An aspartate sits partway along a helix of this target, with hydrophobic side chains close by. Its carboxylate can accept hydrogen bonds from side chains and backbone alike, and two loops of the starting nanobody converged on it. The target is a RelE/ParE family toxin of a type II toxin-antitoxin system, from an unclassified Bacteroidota bacterium.

Target sequence: MVNSRIVKVKRQFDEQGREIVAYIRQKSEQNSQKFIYEVDKVTDQIKQTPKAFPQELNLPSKYNWYRFAIVMKSWKIVFKVTDKYLVFLSIVYAGRHPREVVKLRTSDYS

Starting nanobody: QVQLQESGGGLVQPGGSLRLSCAASGRTSGIHAMSWFRQAPGKEREFVATAAKTFPLTFYADSVQGRFTVSRDNAKNTVYLQMNSLKPEDTAVYYCAIFDDPDDDGEPKYWGQGTQVTVSS

Structure prediction before any mutation:
């Protein structure tokens, strides 16, 4: 097995996840719990095989660093994968305007 | 099949503390987020807290935020609920719950039998 990557989670990712949970909980506590489960499951899949996920076309890079996963058809996790790092950058509504996604490159730190 | 066993409930005075545990056994390889719910007499079951498996994502009901802390030990398939500054309103049967696979209803698939927490002077 190839060496495991160092996993980093941006503060923005955590904050966005909590905001989505709060939003969903206003309408359905059960659906907010389902969301938490599905995010946990998808992020686990990303950790195992990050390069199996599609490239984020709004963040083109020479080495296909930026990729995404869809959760429950509505939410999009954007992450960065290199040889050494796996970085969870954001989780937002999948219908976000492309301009909002492009901003992730400029906030990609730590 | 997954079995959940809660423990740690009891009688405590207001302002006191308790620590609940929930151990999962059986087919545990697919377990992700583990959650706590509670049900007070005459009320519907309500969400309390959830701990994700993959990284330290925790979520709390507004009524317990800042007083309760959920944590887990993935090696033991066990989730904990540290309850501080307990109030009479926290009196309830506390349940551990797990989602096993996608469920259109949004309901947990496995529930423990519950452990009673009573806060009274």

Every structure and binding effect here was computed, and none has been tested experimentally. Residues are numbered sequentially along each chain, with no antibody numbering scheme.

That aspartate is the target's Asp40, and the loops were the binder's CDR1 and CDR2. CDR2 also reached the target's Val9 and Phe13, while CDR3 and part of the framework lay against its Gln33. Each variant was built on the best design so far, initially the starting nanobody.

## Variant 1: F99N

The binder's Phe99, in CDR3, rested against the target's Gln33 and Tyr37. In this binder, F99N was predicted to leave binding about the same. Asparagine gave up the ring's packing but hydrogen-bonded to Gln33, perhaps an even trade. The starting design stayed.

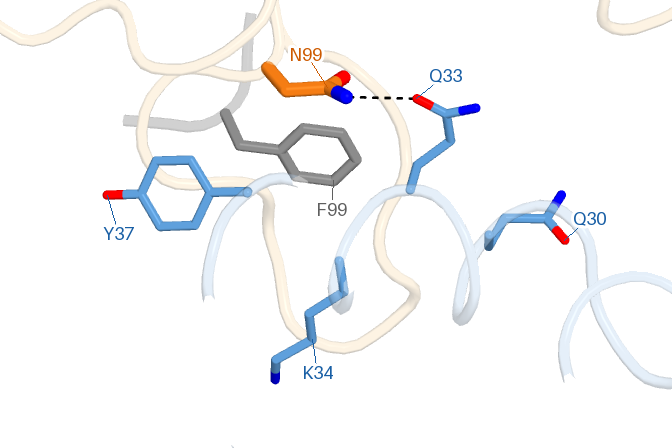
F99N beside the target's Gln33 and Tyr37, with the old side chain gray, the new one orange and target residues blue. Throughout, dashed lines are the polar contacts of just the one model drawn; only those that persist from model to model count as bonds in the text.

## Variant 2: T54L

In CDR2, Thr54 hydrogen-bonded to the target's Asp40 and touched its Thr43 and Lys47. For T54L, we expected binding on par with the starting design's, and it was not kept. Leucine retained its backbone bond to Asp40 and packed against the target's Val9, Thr43 and Phe88. Hydrophobic contact may have made up for the missing hydroxyl.

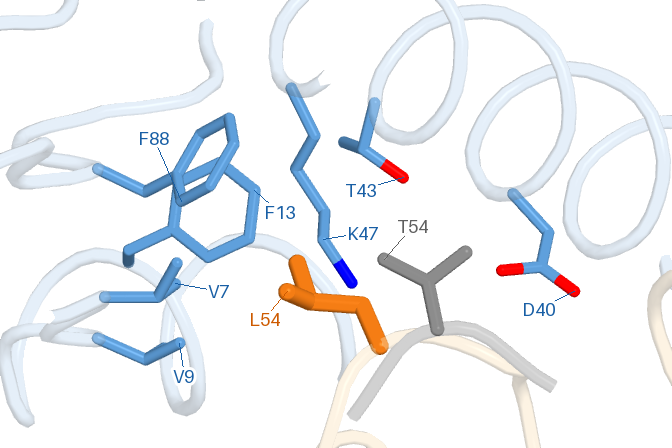
T54L among the target's Val9, Asp40, Thr43 and Phe88.

## Variant 3: P56E/L57Y/F59Y

In CDR2, Pro56 grazed the target's Arg18, Leu57 lay on its Asp14, and Phe59 covered its Arg18, Val21 and Ile36. The bottom line on P56E/L57Y/F59Y was no real change in predicted binding, so the starting design remained.

The binder shifted: Tyr57 took over Phe59's patch, Tyr59 moved to the target's Arg25, and Glu56 sat near the like-charged Asp14. Keeping a ring on that patch may have cushioned the move.

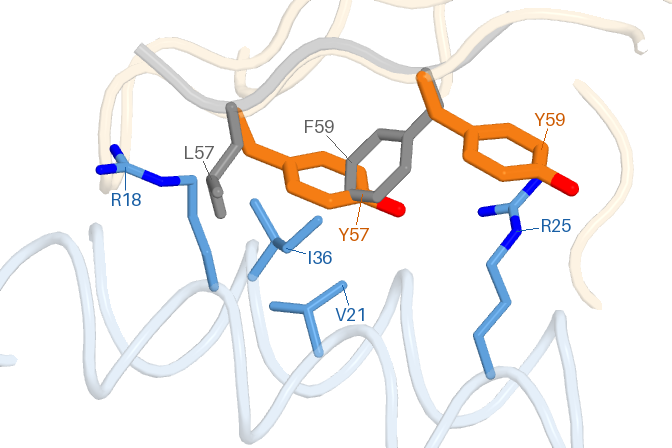
L57Y/F59Y at the target's Arg18, Val21, Arg25 and Ile36, with the old binder laid onto the new pose.

## Variant 4: D101W/P102Y/E107S

In CDR3, Asp101 bonded through its backbone to the target's Tyr37, Pro102 brushed that residue, and Glu107 skimmed the target's Gln30. With D101W/P102Y/E107S, the modeled association seemed to hold, and none was adopted. Trp101 packed against Tyr37, but Tyr102 found no lasting partner and Ser107 stayed marginal, so the added bulk apparently bought little.

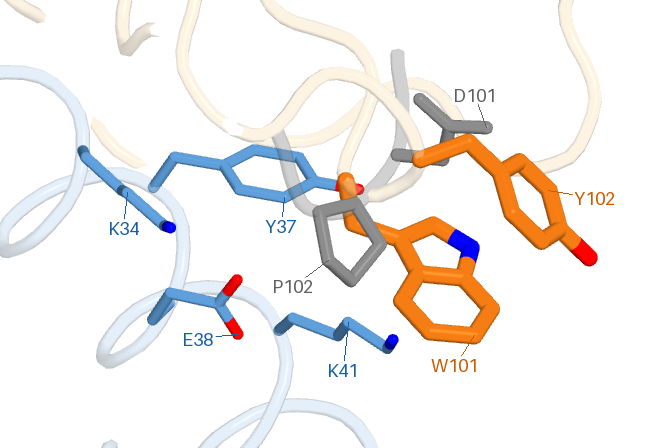
D101W/P102Y near the target's Lys34, Tyr37 and Lys41.

## Variant 5: D105E

Asp105, also in CDR3, only just reached the target's Gln30. The computed verdict on D105E was essentially unchanged binding, and it was set aside. Glutamate carried the same charge and made equally faint contact, as might be expected at the rim of an interface.

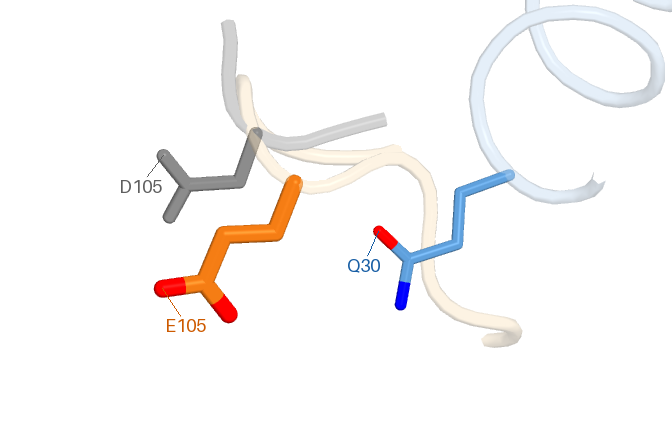
D105E near the target's Gln30.

## Variant 6: A33T

The binder's Ala33, in CDR1, made a backbone hydrogen bond to the target's Asp40. In this binder, A33T was predicted to boost binding, making it the best design so far. Threonine kept the bond and added packing against the target's Ile36, Tyr37 and Asp40. Its short, branched side chain probably filled space that alanine had left empty.

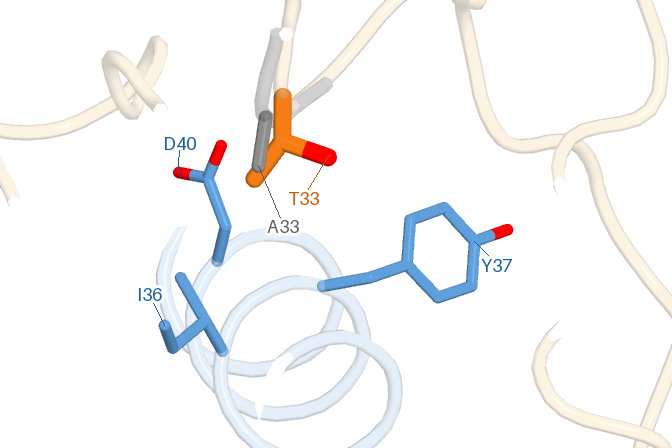
A33T against the target's Ile36, Tyr37 and Asp40.

## Variant 7: T54S

The binder's Thr54 now hydrogen-bonded to the target's Asp40 and Thr43 and packed against its Thr43 and Lys47. For T54S, we expected weaker binding than the A33T design's, so threonine stayed. Serine made only backbone bonds, to Asp40 and Lys47, and the binder's Thr33 lost its hold on Asp40. In these surroundings, the methyl group may have helped seat the loop.

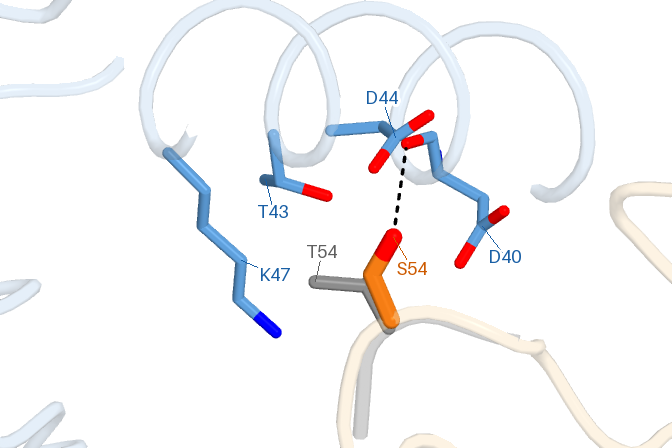
T54S beside the target's Asp40, Thr43 and Lys47.

## Variant 8: F55K

CDR2's Phe55 nestled among the target's Val9, Phe13, Thr43 and Phe88. The bottom line on F55K was much poorer predicted binding, and it was dropped. No reliable pose emerged, so the new contacts are unknown. Burying a charge in this largely hydrophobic pocket would probably be costly, because lysine must shed its water to enter.

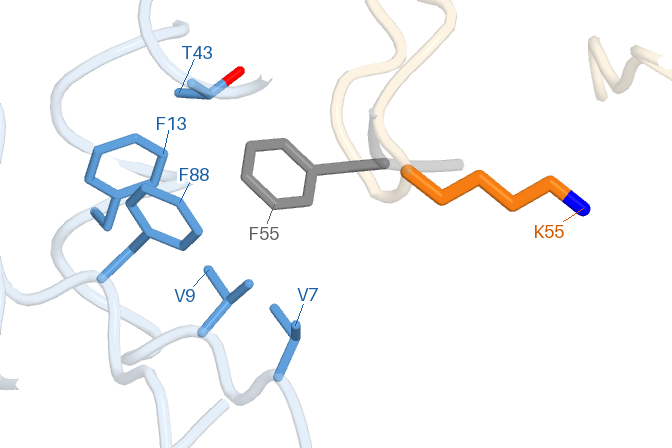
F55K with the target's Val9, Phe13, Thr43 and Phe88.

## Variant 9: H32V/A52K/G106F

CDR1's His32 lay across the target's Tyr37, Asp40 and Lys41 and hydrogen-bonded to its Asp44. CDR2's Ala52 touched Asp40, and CDR3's Gly106 grazed the target's Gln30 and Lys34. With H32V/A52K/G106F, the modeled association seemed to deteriorate sharply, and all were discarded. The binder could not be placed with confidence. Lysine may have been too long for alanine's place, but no single mutation can be blamed.

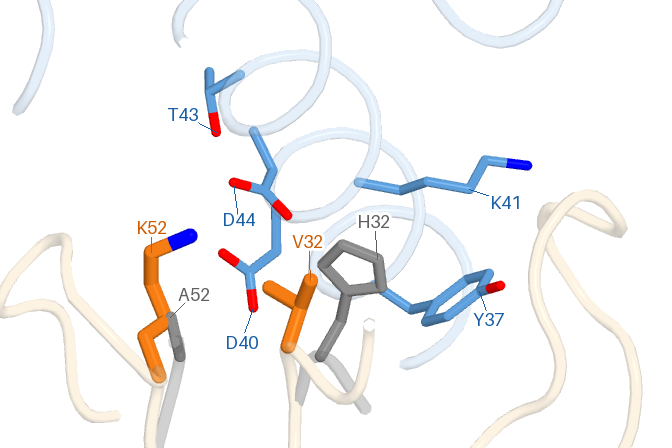
H32V/A52K near the target's Tyr37, Asp40 and Asp44, with the variant laid onto the earlier design's pose.

## Variant 10: T54S/F55I/F99L

The binder's Thr54 bonded to the target's Asp40 and Thr43, Phe55 occupied the hydrophobic pocket, and Phe99 leaned on the target's Gln33 and Tyr37. The computed verdict on T54S/F55I/F99L was improved binding, and all three joined A33T in the best design so far.

Ile55 and Leu99 kept the partners of the rings they replaced. Ser54 now hydrogen-bonded to the target's Asp40, Thr43 and Lys47 and packed against its Asp44. Since T54S alone had hurt the prediction, serine's value seemed to depend on the accompanying mutations, perhaps because a smaller neighbor let the loop settle differently.

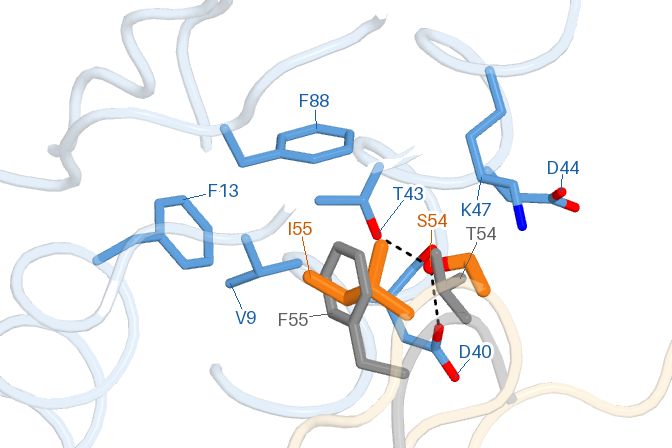
T54S/F55I among the target's Val9, Phe13, Asp40, Thr43 and Phe88.

## Variant 11: T33Q/T58S/L99F

The binder's Thr33 sat against the target's Ile36, Tyr37 and Asp40. Thr58, in CDR2, hydrogen-bonded to the target's Arg18, and Leu99 touched its Gln33 and Tyr37. In this binder, T33Q/T58S/L99F was predicted to reduce binding greatly, and it was not kept.

The new glutamine bonded to the target's backbone but no longer packed on Asp40. Ser58 all but left Arg18, and Phe99 missed Tyr37. These losses may have added up, though their shares cannot be separated.

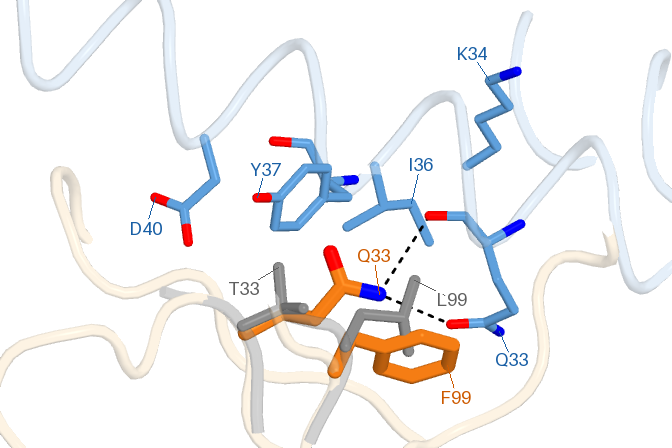
T33Q/L99F beside the target's Gln33, Ile36, Tyr37 and Asp40.

## Variant 12: S35K/D103E/G106R

CDR1's Ser35 lightly touched the target's Gln33. In CDR3, Asp103 had no stable partner, and Gly106 skimmed the target's Gln30, Gln33 and Lys34. For S35K/D103E/G106R, we expected far weaker binding than the best design so far, which stayed in place.

Lys35 packed against Gln33, Arg106 made a backbone bond to Gln30, and Glu103 remained unengaged. The binder's His32 lost contact with the target's Asp40 and Asp44, hinting that long side chains in place of small ones disturbed the fit.

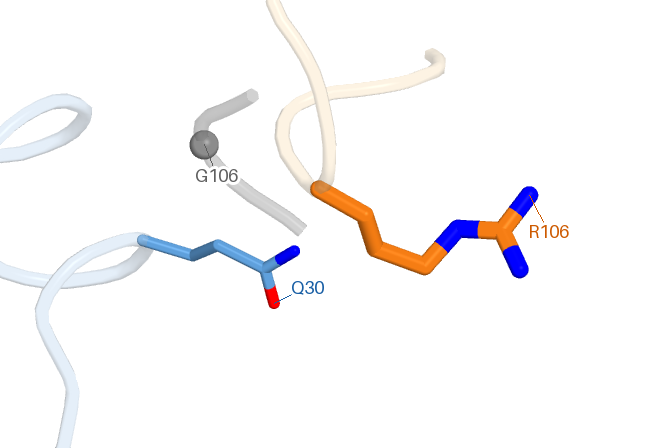
G106R near the target's Gln30, with the old binder laid onto the new pose.

## Variant 13: H32N

The binder's His32 lay on the target's Tyr37, Asp40 and Lys41 and bonded to its Asp44. The bottom line on H32N was predicted binding about as before, so histidine stayed. Asn32 made no persistent contact, but the neighboring Ile31 moved onto Tyr37, Asp40 and Lys41. CDR1 could apparently cover this surface with either position.

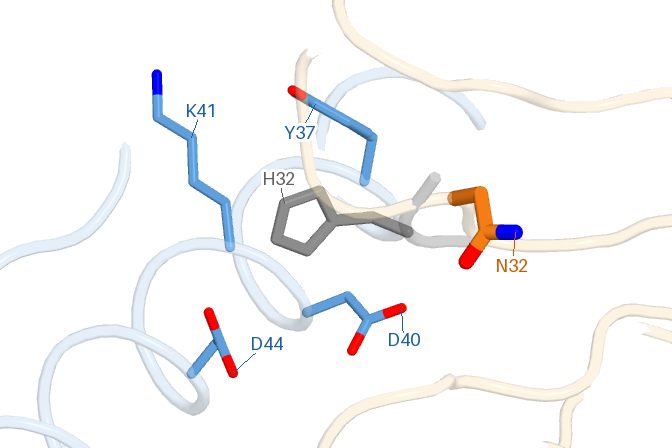
H32N near the target's Tyr37, Asp40, Lys41 and Asp44.

## Variant 14: S54T

The binder's Ser54 was hydrogen-bonded to the target's Asp40, Thr43 and Lys47. With S54T, the modeled association seemed to deteriorate, and serine was retained. Threonine kept the bonds to Asp40 but lost those to Thr43 and Lys47. Serine thus contributed in the design with Ile55 and Leu99, reversing the preference seen with phenylalanine at both positions.

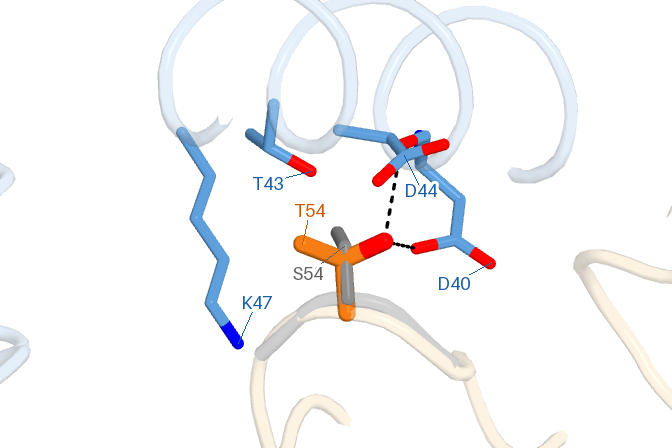
S54T beside the target's Asp40, Thr43, Asp44 and Lys47.

## Variant 15: G106D

The binder's Gly106 passed lightly over the target's Gln30, Gln33 and Lys34. The computed verdict on G106D was reduced binding, so glycine stayed. Asp106 found no regular partner. The binder's Asp101 gained a salt bridge to Lys34, but CDR1 lost hydrogen bonds to the target's Asp40 and Asp44. Glycine's flexibility or small size may have mattered more than its contacts.

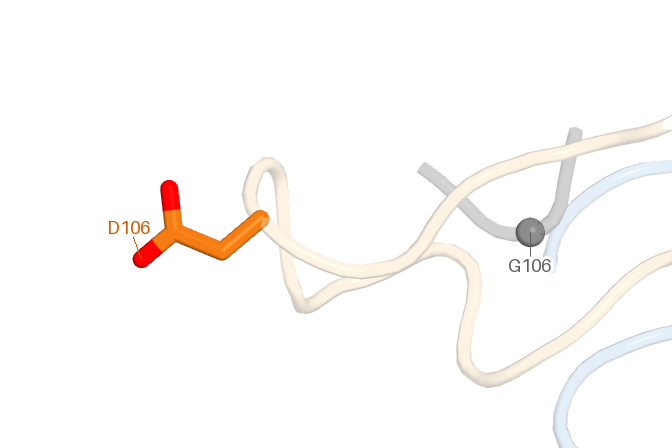
G106D, with the old binder laid onto the new pose and no target residue close enough to draw.

## Variant 16: I55S

The binder's Ile55 filled the pocket formed by the target's Val9, Phe13, Thr43 and Phe88. In this binder, I55S was predicted to reduce binding severely, and it was discarded. Serine touched the target's Asp40 and Thr43 but lost the pocket's hydrophobic residues. New polar contacts nearby evidently did not compensate. Together with F55K, this suggested that the pocket needs a sizable nonpolar occupant.

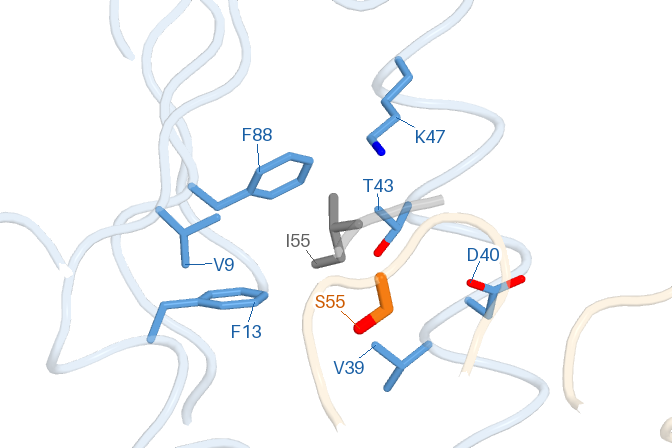
I55S with the target's Val9, Phe13, Asp40, Thr43 and Phe88.

## Variant 17: A52L

The binder's Ala52 touched only the target's Asp40. For A52L, we expected stronger binding than the best design so far, and it took over that role. Leucine kept Asp40 and also reached the target's Val39, probably burying more nonpolar surface. CDR1 adjusted too: Thr33 gained a hydrogen bond to Asp40, and Ile31 packed against the target's Asp40 and Asp44 as His32 withdrew.

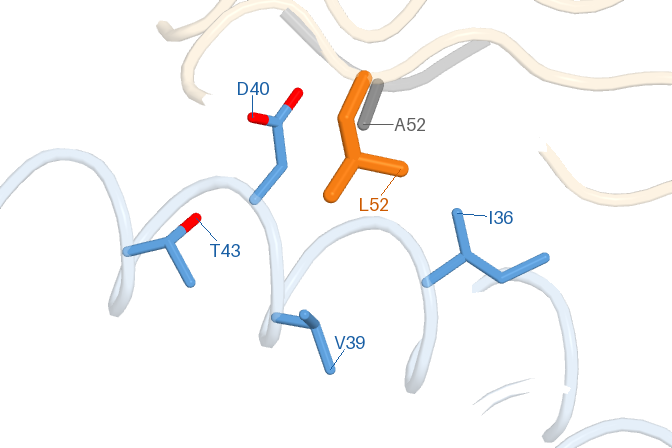
A52L among the target's Ile36, Val39, Asp40 and Thr43.

## Variant 18: L52R

The binder's Leu52 lay against the target's Val39 and Asp40. The bottom line on L52R was far poorer predicted binding, so leucine stayed. No dependable pose was found. Arginine might look like a natural partner for Asp40, but this spot was probably too tight and hydrophobic for a long, charged side chain. The earlier variant containing A52K was consistent with that reading.

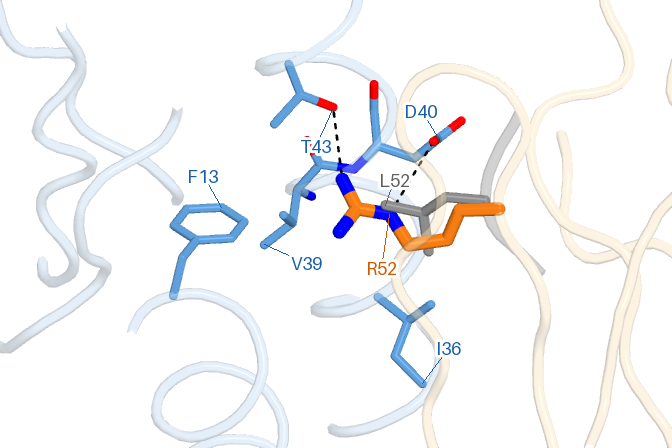
L52R with the target's Phe13, Ile36, Val39 and Asp40.

## What this target wants

The best design overall carried A33T/A52L/T54S/F55I/F99L. It was predicted to bind far better than the starting nanobody, with a confidently modeled interface.

Final sequence: QVQLQESGGGLVQPGGSLRLSCAASGRTSGIHTMSWFRQAPGKEREFVATALKSIPLTFYADSVQGRFTVSRDNAKNTVYLQMNSLKPEDTAVYYCAILDDPDDDGEPKYWGQGTQVTVSS

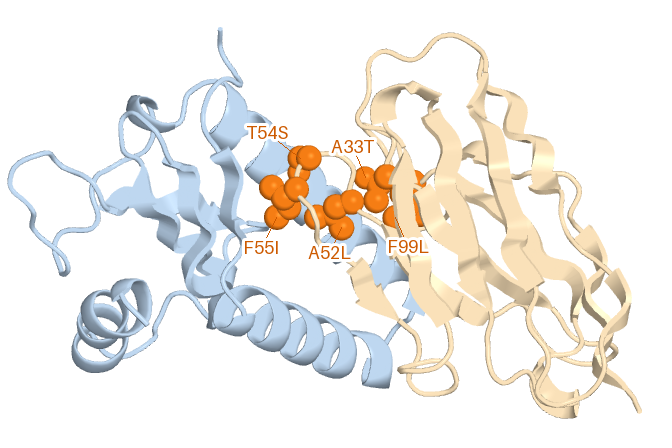
The final complex, with the target pale blue, the binder pale orange and side chains that differ from the start shown as orange spheres.

The predictions favored surrounding the target's Asp40 with backbone groups and short hydroxyl side chains, supplied by the binder's Thr33, the backbone of Lys53, and Ser54. The choice at position 54 depended on context, with serine preferred once Ile55 and Leu99 were present.

Around that polar center, the models favored hydrophobic packing. Binder position 55 needed a substantial nonpolar side chain for the target's Val9, Phe13 and Phe88, and position 52 did best with leucine against the target's Val39. The binder's Phe59 covered the target's Arg18, Val21 and Ile36, and Leu99 met its Gln33 and Tyr37, although a polar residue was tolerated at 99 in the starting design. Binder positions 32 and 105, and the tested combination at 101, 102 and 107, were forgiving.

The predictions argued against long, positively charged side chains at binder positions 52 and 55, against a small polar residue at 55, and against replacing the binder's Gly106.